# Variants of a minibinder against an anti-sigma factor antagonist

The target was an anti-sigma factor antagonist from Micromonosporaceae.

Target sequence: MAAAHDDMQPITQEPARQLVEVSVTDPLDTSATPRVRALLDDAAALRPADLVVDMTACTYVDATGIGMLLDVHRKVWRDGGRLTLRNLSPKVARTLQLARVDRVLHVTGTAVGPANASS

Starting binder: GPEERRARLRRRYDYYEGVADRYQDPEDEFIFIAASLVSGDVDLFELIAEMVARRQGPDFVVRALDELARDMADDPEAQRVLRRQRRRIAAQ

Computed backbone of the complex, before any changes:
């Protein structure tokens, strides 16, 4: 393959498949949202194909946190990537499902294995 | 006290009203109705539902409340709150 002498902006037009993961360790409410937003903005600046937000330790979201996730989604999508929420607690998953956020955001893995920790 | 609780409620309401003004997207406004109810903040839920009724019309909110009532059929407290708000909005 001829190195197309264009090392200029392959990131914008030839996205390498990359995954960036950010762990949210706080409830997503008015208090924590600015800090989490800054972390997600830094991750989005890398223009990942998939920006994964690991919600294992996040026990609560309110409308402020949801609004922030929607804003980040729009930013990542505009750059050609996808925002993915993963490992939602049952309470958070129900909140997002009832609010229809899963129609807008990609949500995976709400529970790790239904069966058990013994398998 | 009651005055402090009312001041907190007003600040939270103003936040959501600001978001609604900025995006003017009915899907976001449904999300705010649902999120406030599921979070258990009944006073905020009622204020947000009234705000959305003014912006999108009462029929939009009645349909949203009916969807939530179906999705939350196993929650008697939510059913009471939804039924009460539905009557208030439908009367407009």
């Amino acid at each position: 393959m001829a190195a197309a002498h264009d090392d200029m902006q392959p990131i914008t037009q030839e996205p390498a498949r990359q995954l960036v993961e950010v762990s949210v360790t706080d409830p997503l409410d008015t208090s924590a949202t600015p800090r989490v937003r800054a972390l997600l903005d830094d991750a989005a600046a890398l223009r990942p194909a998939d920006l994964v937000v690991d919600m294992t330790a996040c026990t609560y979201v309110d409308a402020t946190g949801i609004g922030m996730l929607l804003d980040v989604h729009r930013k990542v999508w505009r750059d050609g990537g996808r925002l993915t929420l993963r490992n939602l607690s049952p309470k958070v998953a129900r909140t997002l499902q009832l609010a229809r956020v899963d129609r807008v955001l990609h949500v995976t893995g709400t529970a790790v294995g239904p069966a058990n920790a013994s398998s | 006290g009651p005055e402090e609780r009312r001041a907190r409620l007003r600040r939270r309401y103003d936040y959501y009203e600001g978001v609604a003004d900025r995006y003017q997207d009915p899907e976001d406004e449904f999300i705010f109705i649902a999120a406030s109810l599921v979070s258990g903040d009944v006073d905020l839920f009622e204020l947000i539902a009234e705000m959305v009724a003014r912006r999108q019309g009462p029929d939009f909110v009645v349909r949203a409340l009916d969807e939530l009532a179906r999705d939350m059929a196993d929650d008697p407290e939510a059913q009471r709150v939804l039924r009460r708000q539905r009557r208030r909005i439908a009367a407009q």

All structures and outcomes described here were computed, not measured.

## 1. D28I

D28I, in binder helix 2, was predicted to favor binding strongly over the starting design. Aspartate had formed a salt bridge with target R74, whereas isoleucine rested against target L70 and V104. Binder Y16, V19 and R22 also gained contacts. Covering the nonpolar patch was probably worth more than the ion pair. This mutant became the parent, the design on which further edits were built.

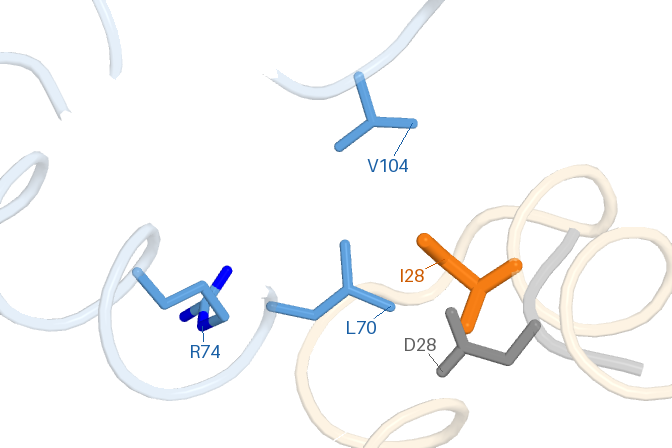
D28I beside target L70, R74 and V104, with the old side chain gray, the new one orange and target residues blue. These views use one predicted model apiece and draw its polar contacts as dashes; the text follows the consensus of the predictions, so the two can differ.

## 2. R12S

Modelled binding fell below the parent's after R12S, in helix 1. Arginine had only grazed target T30 and T64, but serine made no lasting contact, and binder Y16 lost its hydrogen bond to target T64. The long side chain may have helped seat this part of the helix. R12 was retained.

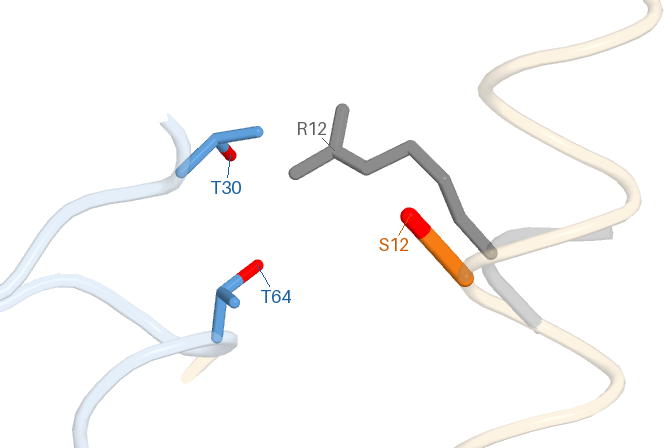
R12S with target T30 and T64.

## 3. D71W

With D71W in binder helix 4, binding was expected to weaken greatly. The aspartate had made a salt bridge with target R100, a backbone hydrogen bond with R94 and a contact with L98. The mutant could not be placed reliably, so lost charge pairing and excess bulk remained only plausible causes. The edit was dropped.

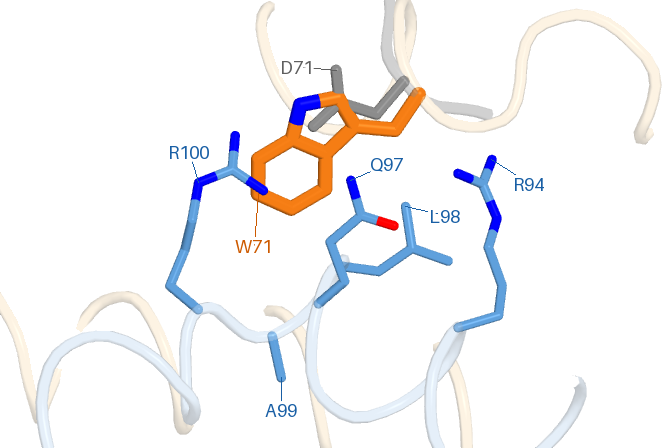
D71W overlaid on the parent's pose, near target R94, L98 and R100.

## 4. D41Q

Next to the parent, the D41Q mutant was predicted to bind better. The loop aspartate had no stable target partner, while glutamine lightly touched target D62 and A63. Binder S39 lost a hydrogen bond to the backbone of that alanine, but removing a negative charge near D62 may have more than compensated. This mutant became the parent.

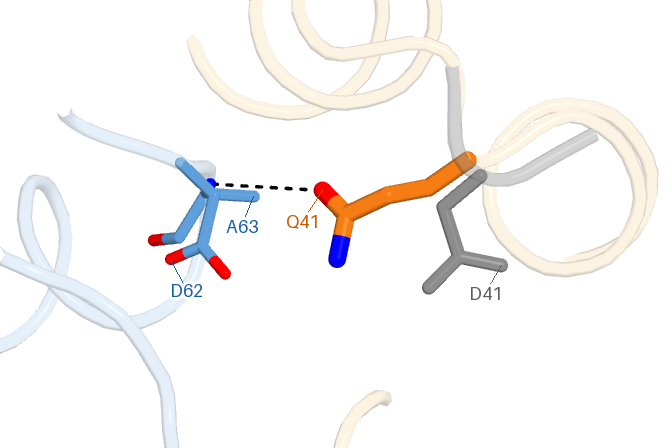
D41Q with target D62 and A63.

## 5. R22E

The modelled complex suggested that R22E, in helix 1, left binding about the same. Arginine had paired with target D71 and leaned on R74. Glutamate paired with target R74 instead, while lying near the like charge of D71. With both charges on offer, one salt bridge apparently substituted for another. The parent was kept.

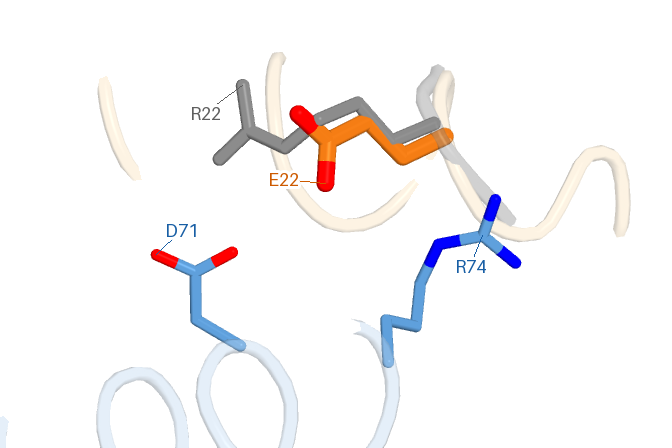
R22E with target D71 and R74.

## 6. E67W

E67W, in helix 4, strongly disfavored binding in the prediction. Glutamate's salt bridge with target R100 gave way to a glancing contact. Binder E27 also lost its bridge to target R103, and binder M72 its contact with target L98. A neutral ring seemed a poor substitute for the carboxylate, and E67 stayed.

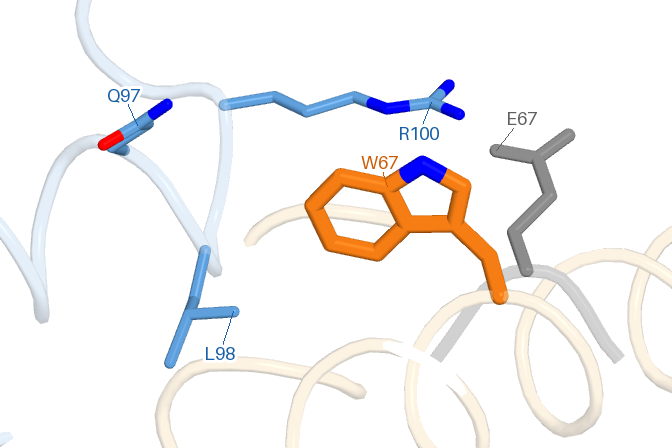
E67W with target Q97, L98 and R100.

## 7. I28V/I31M

Computed binding declined from the parent's after I28V/I31M, both in helix 2. The shorter valine scarcely reached target L70 and no longer met V104. Methionine kept target V101 and V104 and added L70, but gave up A99 and R100. Both replacements were hydrophobic, suggesting that shape mattered too, although their effects could not be separated. Neither was kept.

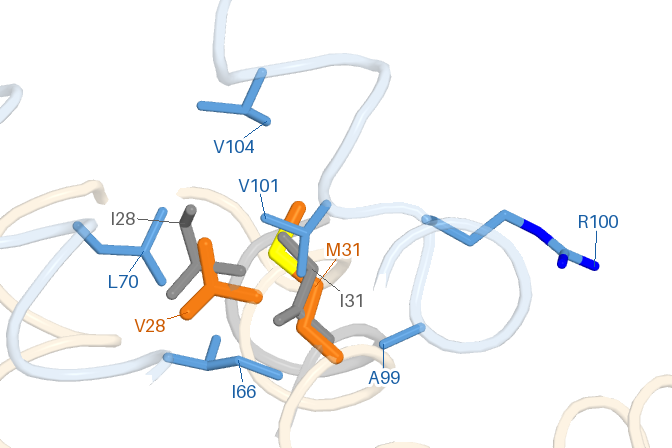
I28V/I31M with target L70, A99, R100, V101 and V104.

## 8. I31Y

When I31Y was applied, the predicted hold on the target became far weaker. Isoleucine had nestled among target A99, R100, V101 and V104, and no dependable arrangement emerged for tyrosine. Its long ring and polar hydroxyl may not have fitted this largely nonpolar site. I31 was retained.

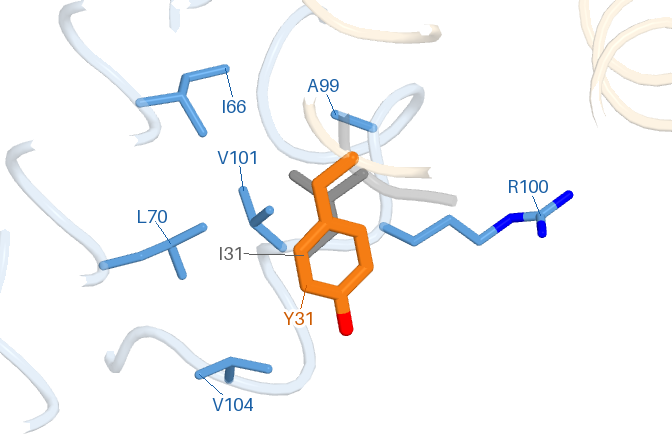
I31Y with target I66, L70, A99, R100, V101 and V104.

## 9. E67Y

Compared with the parent, the E67Y mutant bound far worse in the model. Tyrosine lay against target R100 but could not replace the salt bridge. Binder D71 also lost its bridge to R100, although binder E27 gained one, and binder V19 and I31 lost nonpolar contacts. As with tryptophan, the missing charge was a likely cause. The edit was discarded.

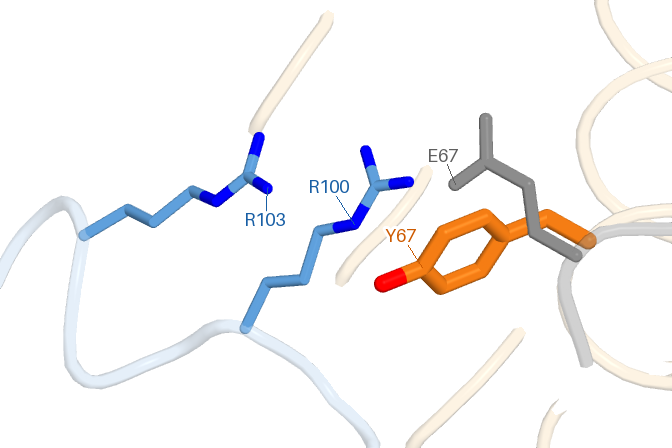
E67Y with target R100 and R103.

## 10. I28Y/V38I

The modelled complex indicated that I28Y/V38I, in helix 2, loosened binding greatly. Tyrosine still covered target L70 and V104 and added a hydrogen bond to R74, while isoleucine kept target T95 and L98 and added A99. Binder Y15, however, lost its contacts with target G67 and M68. Added bulk at either position may have displaced helix 1. The parent stood.

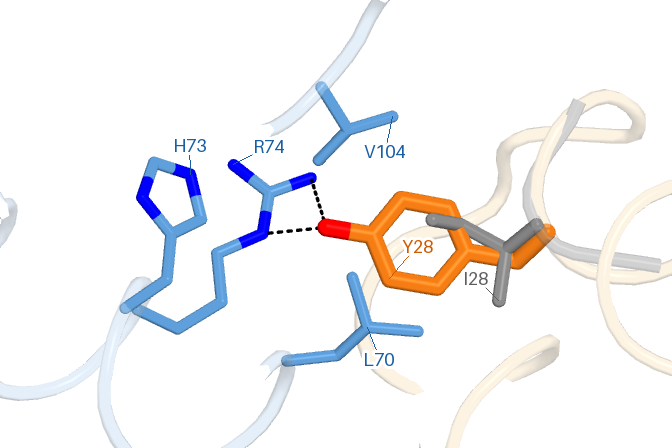
I28Y with target L70, H73, R74 and V104.

## 11. S36W/E67Q

S36W/E67Q was predicted to disfavor binding heavily. Tryptophan, in helix 2, pressed against target A63, which serine had only brushed. Glutamine touched target R100 without a salt bridge, and binder Y23 parted from target V104. Because glutamine resembles glutamate in size, the result fitted a need for charge at position 67, though S36W could have contributed. Both edits were dropped.

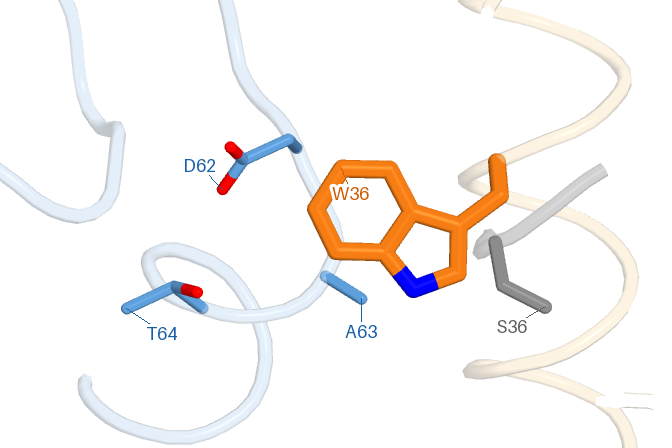
S36W with target D62, A63 and T64.

## 12. E27Y/A34Y

In the model, binding dropped far below the parent's after E27Y/A34Y, in helix 2. Y27 exchanged a salt bridge with target R103 for packing against R100, R103 and V104, and Y34 reached target R100 as well as A99. Despite further gains elsewhere, binder Y15, V19 and Y23 each lost a contact. One or both rings perhaps disturbed the seating of helix 1, and neither was kept.

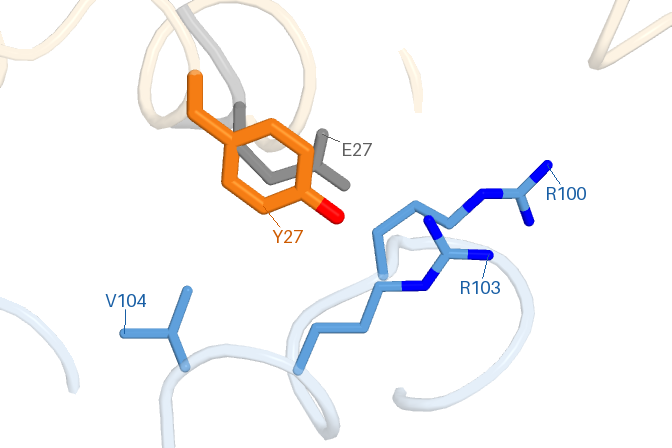
E27Y with target R100, R103 and V104.

## 13. Y16L/V19I

With Y16L/V19I in helix 1, binding was expected to strengthen. Leucine kept target A63 but gave up tyrosine's hydrogen bond to T64. Isoleucine lay against target G67 and D71, whereas valine had met L70. Binder R12, Y15 and I31 gained packing against target T30, T64 and L70, respectively, though Y15 lost other contacts. The aliphatic pair may have fitted the target helix more closely. Both edits entered the new parent.

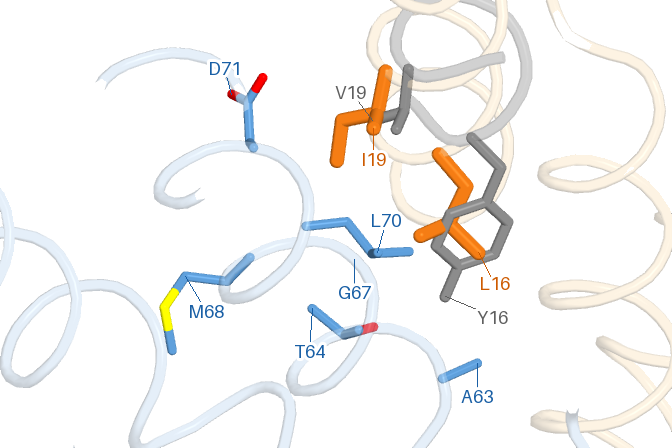
Y16L/V19I with target A63, T64, G67, L70 and D71.

## 14. R22W

The R22W mutant was predicted to bind about as well as the parent. Tryptophan kept the packing against target R74, while losing both the salt bridge to target D71 and the like-charge encounter with R74. These changes may have cancelled, consistent with the earlier tolerance of glutamate. R22 stayed.

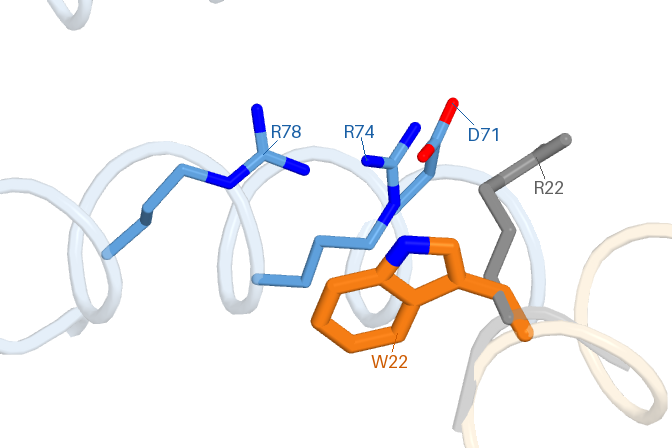
R22W with target D71, R74 and R78.

## 15. R22Q/L68S

The computed complex pointed to looser binding for R22Q/L68S than for the parent. Glutamine hydrogen-bonded to target R74 but lacked the bridge to target D71, and serine, in helix 4, lost leucine's faint contact with target L98. Binder Y23, I31 and S39 also lost contacts. The tolerance at position 22 cast suspicion on L68S, but that edit was never tested alone. Neither was kept.

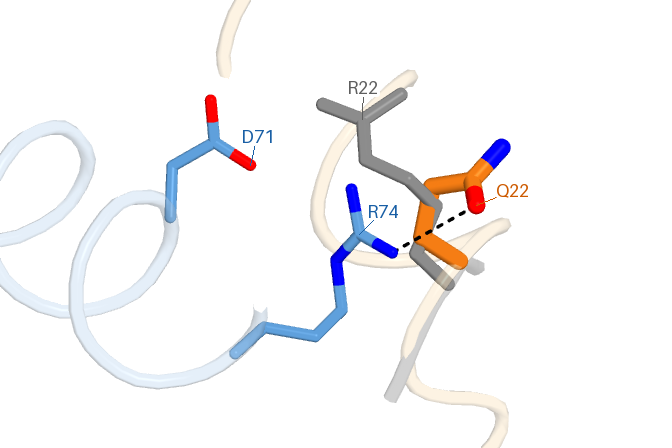
R22Q with target D71 and R74.

## 16. I19V/E27G

I19V/E27G had a roughly neutral influence on predicted binding. Valine kept target D71 but lost G67, which binder Y15 picked up. Glycine removed only marginal contacts with target R100 and R103. This hinted that Y16L had mattered more than V19I in their shared gain, although E27G clouded the comparison. The parent was unchanged.

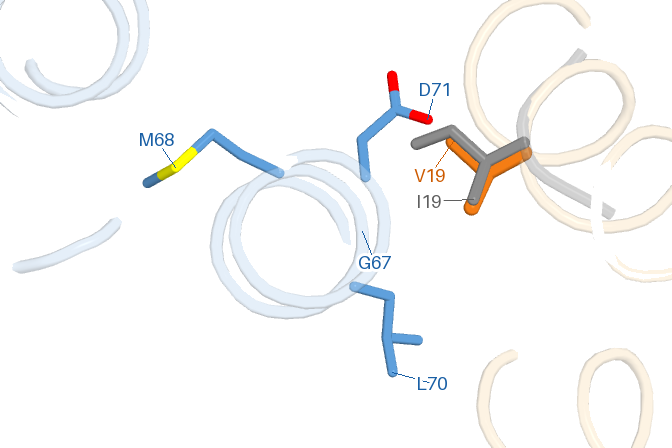
I19V with target G67, M68, L70 and D71.

## 17. A35I

Modelled binding stayed about level with the parent's after A35I, in helix 2. Alanine had touched target A63, and isoleucine also reached I66 and A99. Binder I31, however, lost target L70 and A99, so the larger side chain seemed merely to redistribute the packing. The edit was not carried forward.

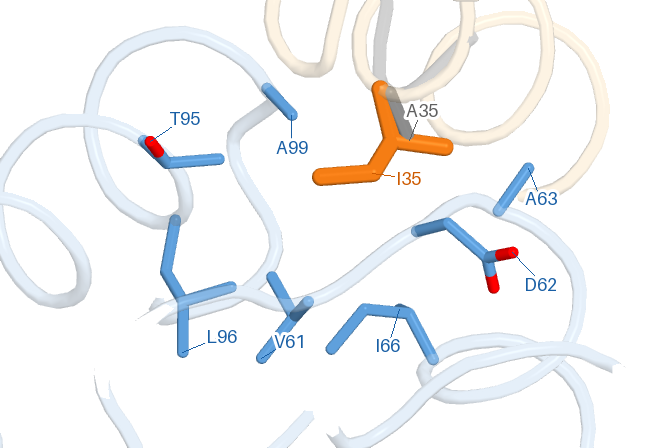
A35I with target A63, I66 and A99.

## The final design and the target's preferences

The best design was mutant 13, which carried Y16L/V19I/D28I/D41Q. It was predicted to bind far better than the start, through a confidently modelled interface.

Final binder: GPEERRARLRRRYDYLEGIADRYQDPEIEFIFIAASLVSGQVDLFELIAEMVARRQGPDFVVRALDELARDMADDPEAQRVLRRQRRRIAAQ

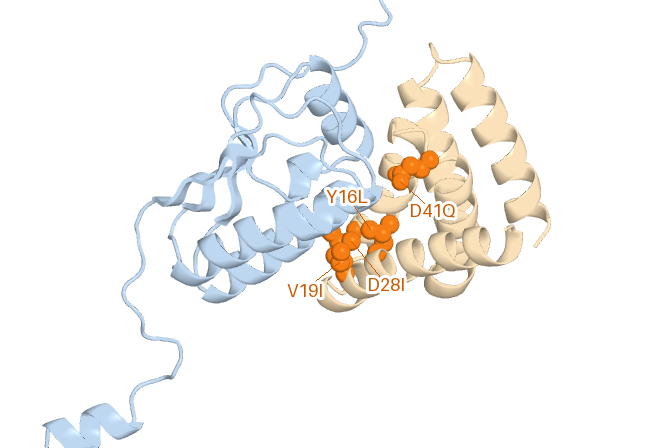
The final complex, with the target pale blue, the binder pale orange and side chains that differ from the start as orange spheres.

The predictions favored a nonpolar face on binder helix 2, with isoleucines at 28 and 31 for the target patch around L70, V101 and V104, and compact residues at 34 and 38 toward target T95, L98 and A99. On helix 1, they favored arginine at 12 and aliphatic residues at 16 and 19. At the edges, they preferred acidic binder residues at 67 and 71 facing target R100, and neutral glutamine at 41 beside target D62. Binder positions 22 and 35 tolerated their single edits.

The changes to avoid, by these predictions, were replacing either acid near target R100, shortening binder R12 and putting tyrosine at binder position 31. Paired edits also counselled caution with serine at 68 and new aromatic rings elsewhere on helix 2, where added local contacts repeatedly came with losses on helix 1.